# Fitting a minibinder to an SCP domain-containing protein

The site on this SCP domain-containing protein from Campylobacterota posed a mixed chemical problem. Tryptophan, leucine and methionine side chains offered a nonpolar surface, but lysines, aspartates and the N-terminal backbone lay alongside them. A binder had to cover the first kind of surface without leaving the second short of hydrogen-bond partners.

Target sequence: MRAKPRRCGNKVYAAAKPLQWNDTLYKAAYEHSKDMAMCCHFSHEGSGRESDWTAKAQALGRCSSFVNRIENNGYTRHRTVAENIAYGANTLKDVMQQWISSEGHCRNIMNPTFTDFGMAKAAASDGRYYWTQTFGADIP

Starting minibinder, 63 residues: MITAEEVYEYIVKEFELKNVTEEDKQEILEIIKSNGYKEMSVERAAVKLAPILWDKGFAEKYN

Backbone model:
């Protein structure tokens, strides 16, 4: 994904270390993908409904943020986190191409500060997928 | 328990790989086996490996 230099919009990013899979970032990505698919809600904010597990678990009284979801799922020792979302891609190939082709999403992927990632999808009732990719910079 | 072959088949589907050579199939199987795939779903194992497989160029080579 980021082992070669890549241009994101007008900025060229150098190659970065491979991201390491993180199960808690995966769980946060899965929660949000499922929430978006259940509610047909394409946003970085959670729905605040039952499928927004973090909002319910923490009794937030509002929609969860991606930081809330990442931390609620156990990724709590971090300097920074980020999230990419997509709708409609059917395969891993498609979603990765969509994100790489989008300046903001591409910059998250190529950001050398991030060390960890998770990614998940969920199918909506129309058969289309909502995707979430989560990134974290671990605190040593 | 899932098998490396199941993970391989999911990867072929999800990267839309066509006419993969036997040599490259064995390389992908080695990547799956080397990075651990047991005690997780086929989808989770494949997504975990996606960055490695992308960086090796298999998605570009077979599309």
């Amino acid at each position: 994904m980021r082992a070669k230099p890549r241009r994101c919009g007008n900025k060229v990013y150098a190659a970065a270390k491979p991201l390491q899979w993180n199960d808690t970032l995966y769980k946060a990505a899965y929660e949000h993908s499922k929430d978006m698919a259940m509610c047909c809600h394409f946003s970085h904010e959670g729905s605040g409904r039952e499928s927004d597990w973090t909002a319910k678990a923490q009794a937030l009284g509002r929609c969860s943020s991606f930081v809330n979801r990442i931390e609620n799922n156990g990724y709590t020792r971090h300097r920074t986190v980020a999230e990419n979302i997509a709708y409609g891609a059917n395969t891993l190939k498609d979603v990765m191409q969509q994100w790489i082709s989008s300046e903001g999403h591409c910059r998250n992927i190529m950001n050398p500060t991030f060390t960890d990632f998770g990614m998940a999808k969920a199918a909506a009732s129309d058969g289309r997928y909502y995707w979430t990719q989560t990134f974290g910079a671990d605190i040593p | 328990m899932i098998t490396a072959e199941e993970v391989y088949e999911y990867i072929v589907k999800e990267f839309e790989l066509k006419n993969v050579t036997e040599e490259d199939k064995q390389e992908i199987l080695e990547i799956i086996k080397s990075n651990g795939y047991k005690e997780m779903s086929v989808e989770r194992a494949a997504v975990k490996l996606a960055p490695i497989l992308w960086d090796k160029g298999f998605a570009e080579k077979y599309n």

All structures and binding outcomes here were computed rather than measured. Each design was made from the best one so far, called the template.

## 1. E14H

With E14H in place, the target was predicted to be engaged far worse than by the template. In binder helix 1, Glu14 had hydrogen-bonded to target Thr91 and the backbone of Leu92 and Lys93, and formed a salt bridge with Lys121. The variant had no reliable pose, but histidine probably could not replace the carboxylate's share of that network.

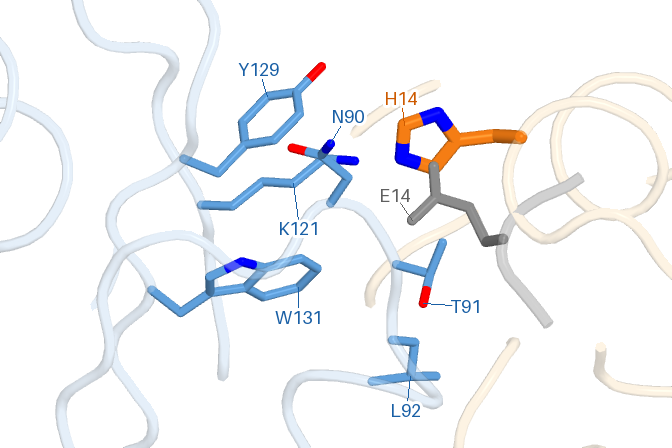
E14H near target Thr91, Leu92 and Lys121, with the old side chain gray, the new one orange and target residues blue. Only one of the repeated predictions is pictured each time, with dashes for its possible hydrogen bonds; the description keeps to bonds found in a majority of the models.

## 2. E16Q

With E16Q, the binder was expected to bind less avidly. Glu16, in a binder loop, had hydrogen-bonded to target Thr91 and paired with Lys93, despite the nearby negative charge of Asp94. Glutamine could not be placed with confidence, and may have surrendered the salt bridge without adding anything in return.

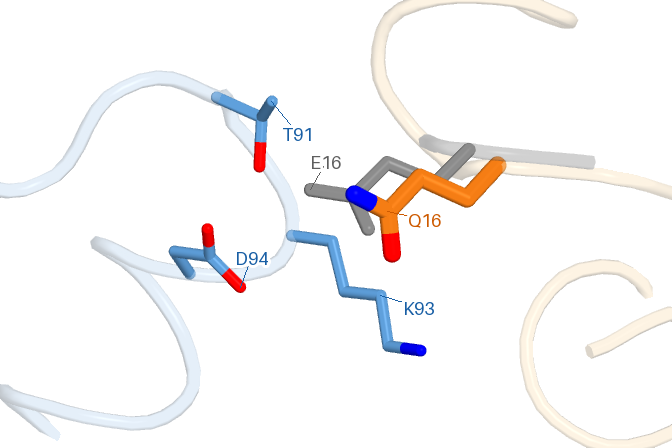
E16Q beside target Thr91, Lys93 and Asp94.

## 3. D55L

The modelled interaction of the D55L variant lost much strength against the template. From binder helix 3, Asp55 had hydrogen-bonded to the backbone of target Met1, Arg2 and Ala3. A leucine side chain cannot accept such bonds, which may explain why no convincing complex emerged.

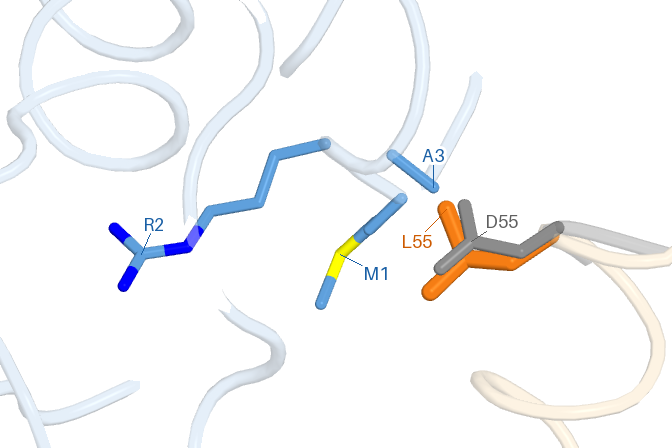
D55L laid onto the template's pose, with target Met1, Arg2 and Ala3.

## 4. E43L

For the E43L variant, the interface was predicted to bind worse. Glu43 in binder helix 3 had rested against target Lys121. The new pose was uncertain, but an acid plausibly suited that positive neighbour better than a hydrocarbon did.

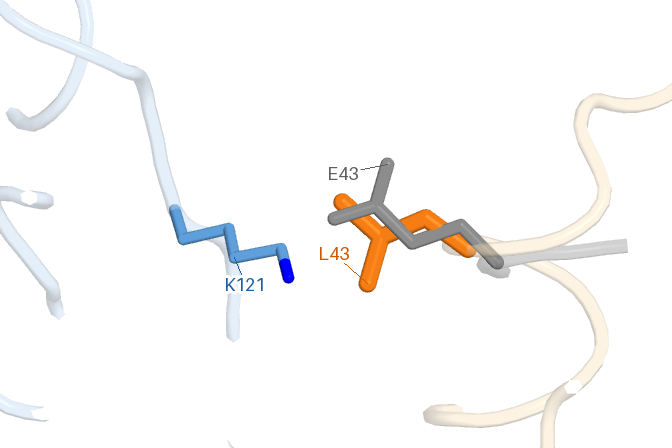
E43L next to target Lys121.

## 5. F15H, R44K and K48Y

Engineered into the template, F15H, R44K and K48Y greatly loosened predicted binding. Binder Phe15, in helix 1, had touched target Leu92. In helix 3, Arg44 and Lys48 had both lain against target Trp21, with Arg44 also meeting target Tyr26 and forming a salt bridge to Asp23. With three changes and no dependable pose, the loss could not be assigned to any one.

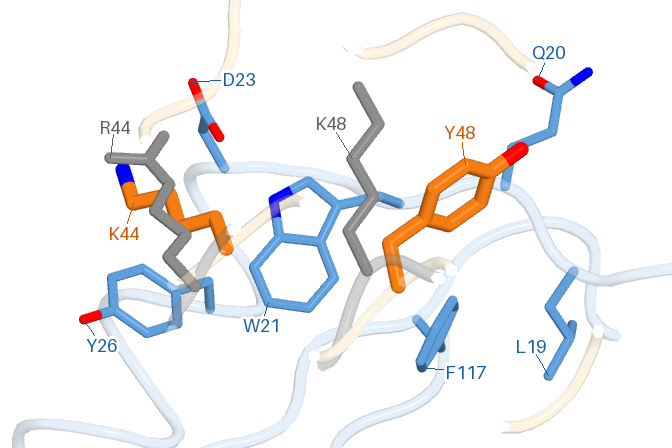
R44K and K48Y near target Trp21, Asp23 and Tyr26.

## 6. V47I

Predicted affinity for the V47I variant stayed about the same. In binder helix 3, isoleucine met the same target residues as valine: Trp21, Leu92 and Met119. The extra carbon brought no evident benefit, and the starting design remained the template.

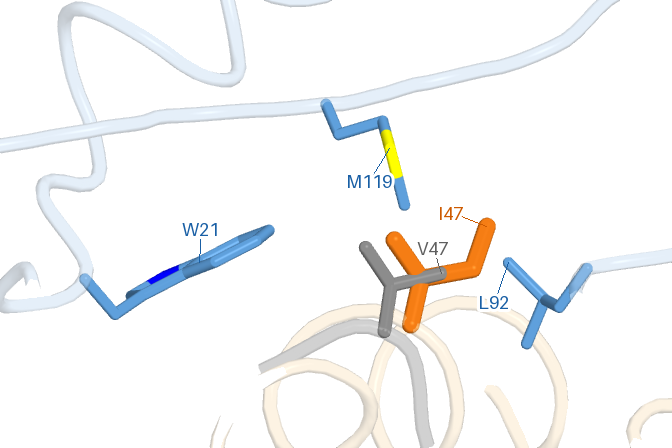
V47I among target Trp21, Leu92 and Met119.

## 7. E16Y

With E16Y in place, the target was engaged better in the prediction. Binder Tyr16 gave up the salt bridge to target Lys93 but still lay against it, kept the hydrogen bond to Thr91 and added one to Asp94. Elsewhere, binder Ala50, Trp54 and Ala59 gained contacts with target Leu92, Gln97 and Lys93, respectively. Glutamine had also removed the charge, so tyrosine's reach and ring probably made the difference. E16Y was carried forward.

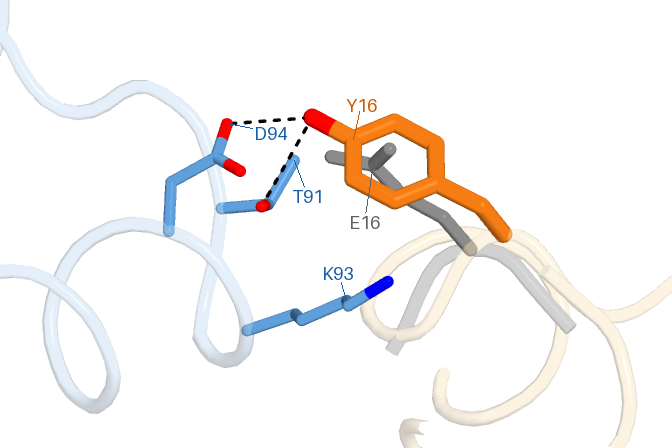
E16Y with target Thr91, Lys93 and Asp94.

## 8. R44M

With R44M, the binder was expected to bind far less avidly. Binder Arg44 had leaned on the rings of target Trp21 and Tyr26. Methionine often suits aromatic neighbours, yet it gave no trustworthy pose, hinting that a polar tip mattered here.

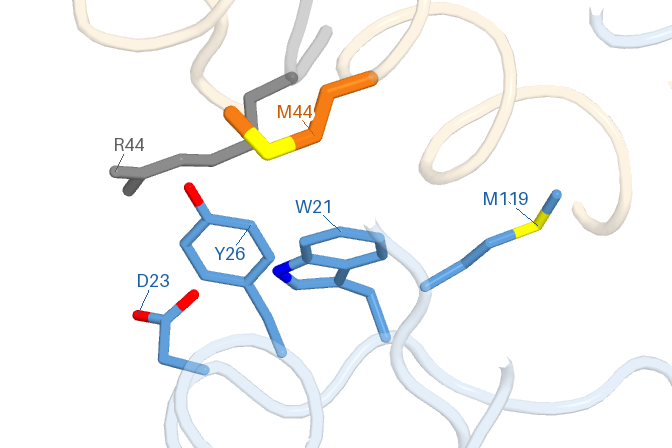
R44M near target Trp21, Asp23, Tyr26 and Met119.

## 9. V47A

The computed interaction of the V47A variant gained greatly in strength over the template. Binder Ala47 kept contact with target Trp21 but lost Leu92 and Met119. Binder Pro51 now reached target Met96, while Phe15 and Glu43 drew away from target Leu92 and Lys121. A smaller side chain may have let helix 3 settle more comfortably, though the contacts alone did not explain so large a gain. V47A joined the template.

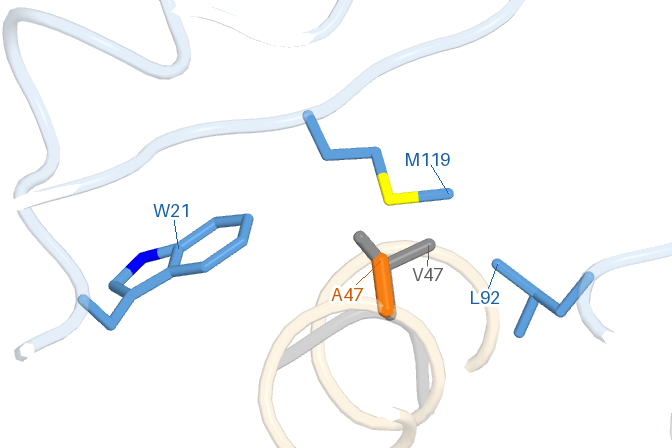
V47A among target Trp21, Leu92 and Met119.

## 10. E14I

For the E14I variant, the modelled interface bound far worse. Binder Glu14 had still been hydrogen-bonding along target Thr91 to Lys93, using its side chain to reach the Leu92 backbone. No reliable pose was found for isoleucine, which cannot make that side-chain bond. As with histidine, the missing carboxylate was the likely cause.

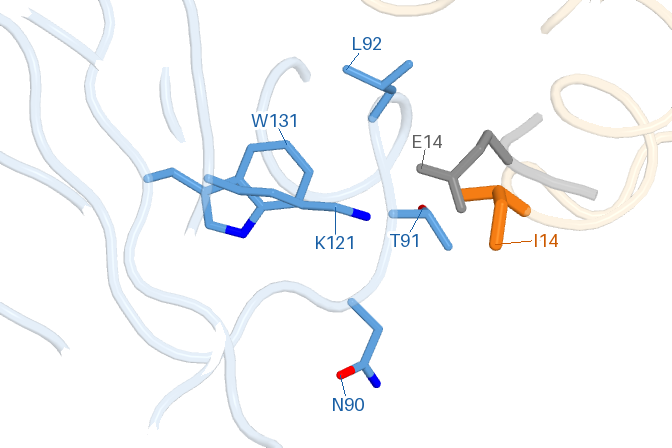
E14I laid onto the template's pose, with target Thr91, Leu92 and Lys121.

## 11. Y10L, E43D and R44E

Introduced together, Y10L, E43D and R44E tightened predicted binding. In binder helix 1, Leu10 lost the tyrosine's hydrogen bond to target Lys121, which instead formed salt bridges with binder Asp43 and Glu14. Binder Glu44 stayed against target Trp21 and Tyr26 but faced Asp23 with a like charge, so arginine's salt bridge there appeared dispensable. Binder Asp55 also lost its bonds to target Arg2 and Ala3.

The new pairing around target Lys121 may have outweighed these costs, although no single change could be credited. All three were kept.

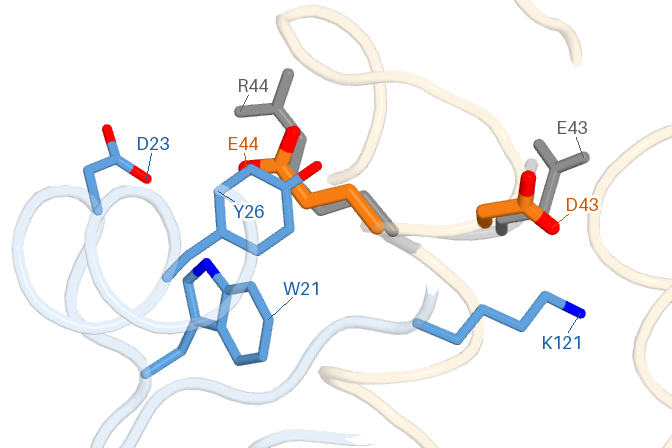
R44E and E43D with target Trp21, Asp23, Tyr26 and Lys121.

## 12. A47N

Predicted affinity for the A47N variant went down sharply. Binder Ala47 had been touching target Trp21 and Met119, whereas asparagine hydrogen-bonded to the backbone of target Lys121. The binder also lost the Asp43 salt bridge, the Glu44 contact with target Trp21 and the Glu14 backbone bond to target Thr91. Satisfying an amide in this nonpolar spot apparently disturbed the wider interface.

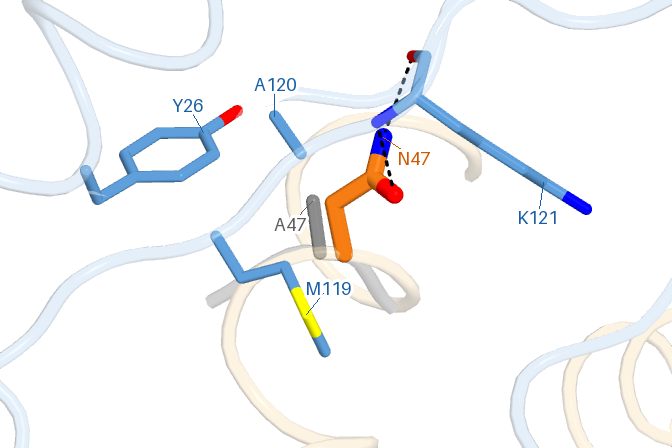
A47N with the old binder laid onto the new pose, near target Tyr26, Met119 and Lys121.

## 13. E14F, Y16H and P51V

With E14F, Y16H and P51V in place, predicted engagement was far worse than by the template. Binder Glu14 and Tyr16 had bonded along target Thr91 to Asp94, while Pro51 in helix 3 had nestled against target Met1, Met96 and Phe117. The variant's pose was unresolved. Earlier designs made the loss of Glu14 a suspect, but its effect was not isolated.

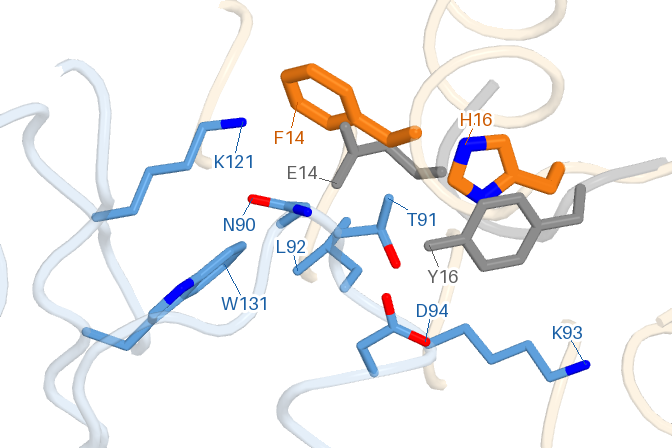
E14F and Y16H laid onto the template's pose, with target Thr91, Leu92, Lys93, Asp94 and Lys121.

## 14. S41D, E44L and K48I

With S41D, E44L and K48I, the binder was expected to bind much less avidly. Its loop residue Ser41 had made no lasting target contact, while Glu44 and Lys48 had both met target Trp21. No credible pose resulted. A nonpolar residue at position 44 echoed R44M, though either other change could have contributed.

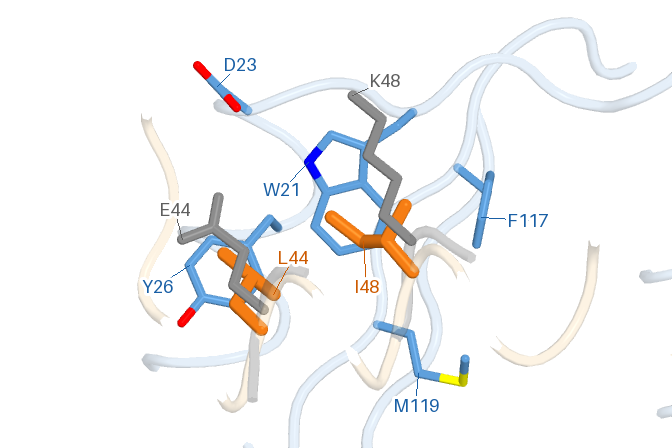
E44L and K48I laid onto the template's pose, near target Trp21, Asp23 and Tyr26.

## 15. A50R

Built into the template, A50R severely loosened modelled binding. Ala50 in binder helix 3 had tucked against target Leu92 and Met96. Arginine could not be reliably placed, and was probably too large and too polar for that space.

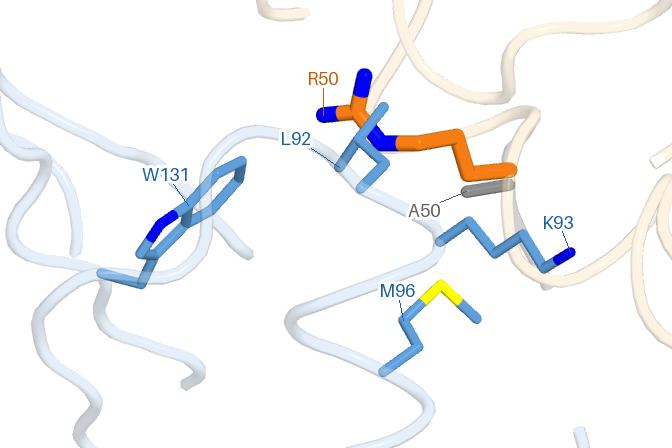
A50R laid onto the template's pose, with target Leu92, Lys93, Met96 and Trp131.

## 16. A46F

For the A46F variant, the interface was computed to bind far worse. Ala46 in binder helix 3 had only grazed target Leu92. A phenyl ring may have crowded the interface or the binder's own fold, but without a dependable pose the cause stayed open.

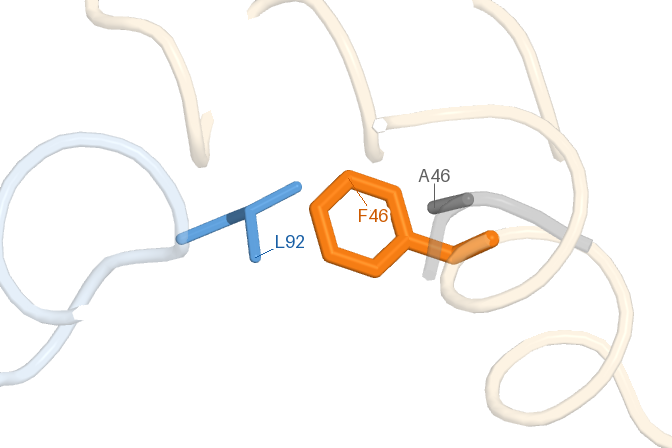
A46F beside target Leu92.

## The resulting binder

Design 11 was the best overall. It carried Y10L, E16Y, E43D, R44E and V47A, had a confidently modelled interface, and was predicted to bind far better than the start.

Final sequence: MITAEEVYELIVKEFYLKNVTEEDKQEILEIIKSNGYKEMSVDEAAAKLAPILWDKGFAEKYN

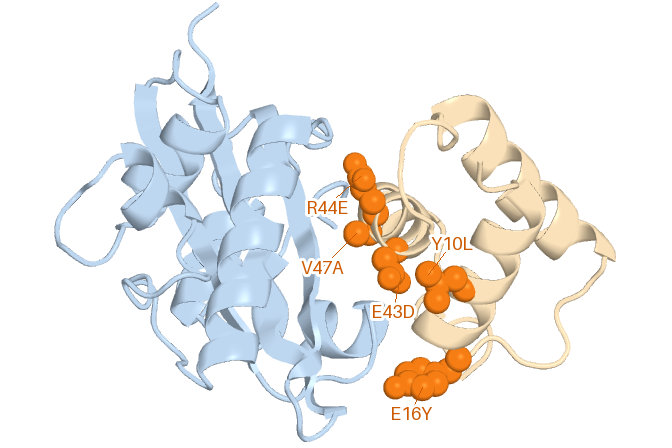
The final complex, with the target pale blue, the binder pale orange and side chains that differ from the start as orange spheres.

## What this target wants from a binder

At the nonpolar patch, the predictions favored a helix 3 face with small side chains: Ala47 against target Trp21 and Met119, Ala50 against target Leu92 and Met96, and Ala46 nearby. Binder Pro51 and Trp54 extended this packing to target Met1 and Met96, though neither was tested alone.

Around that patch, they favored matched polar groups. Binder Glu14 served the target's Leu92 backbone and Lys121, Tyr16 bridged target Thr91 and Asp94, and Asp55 held the target's N-terminal backbone. The better designs also had an acid at position 43 and a long, charged side chain at 44, either arginine or, alongside other changes, glutamate.

The predictions argued against replacing binder Glu14, putting nonpolar residues at 43, 44 or 55, placing an amide at 16 or 47, and adding bulky side chains at 46 or 50.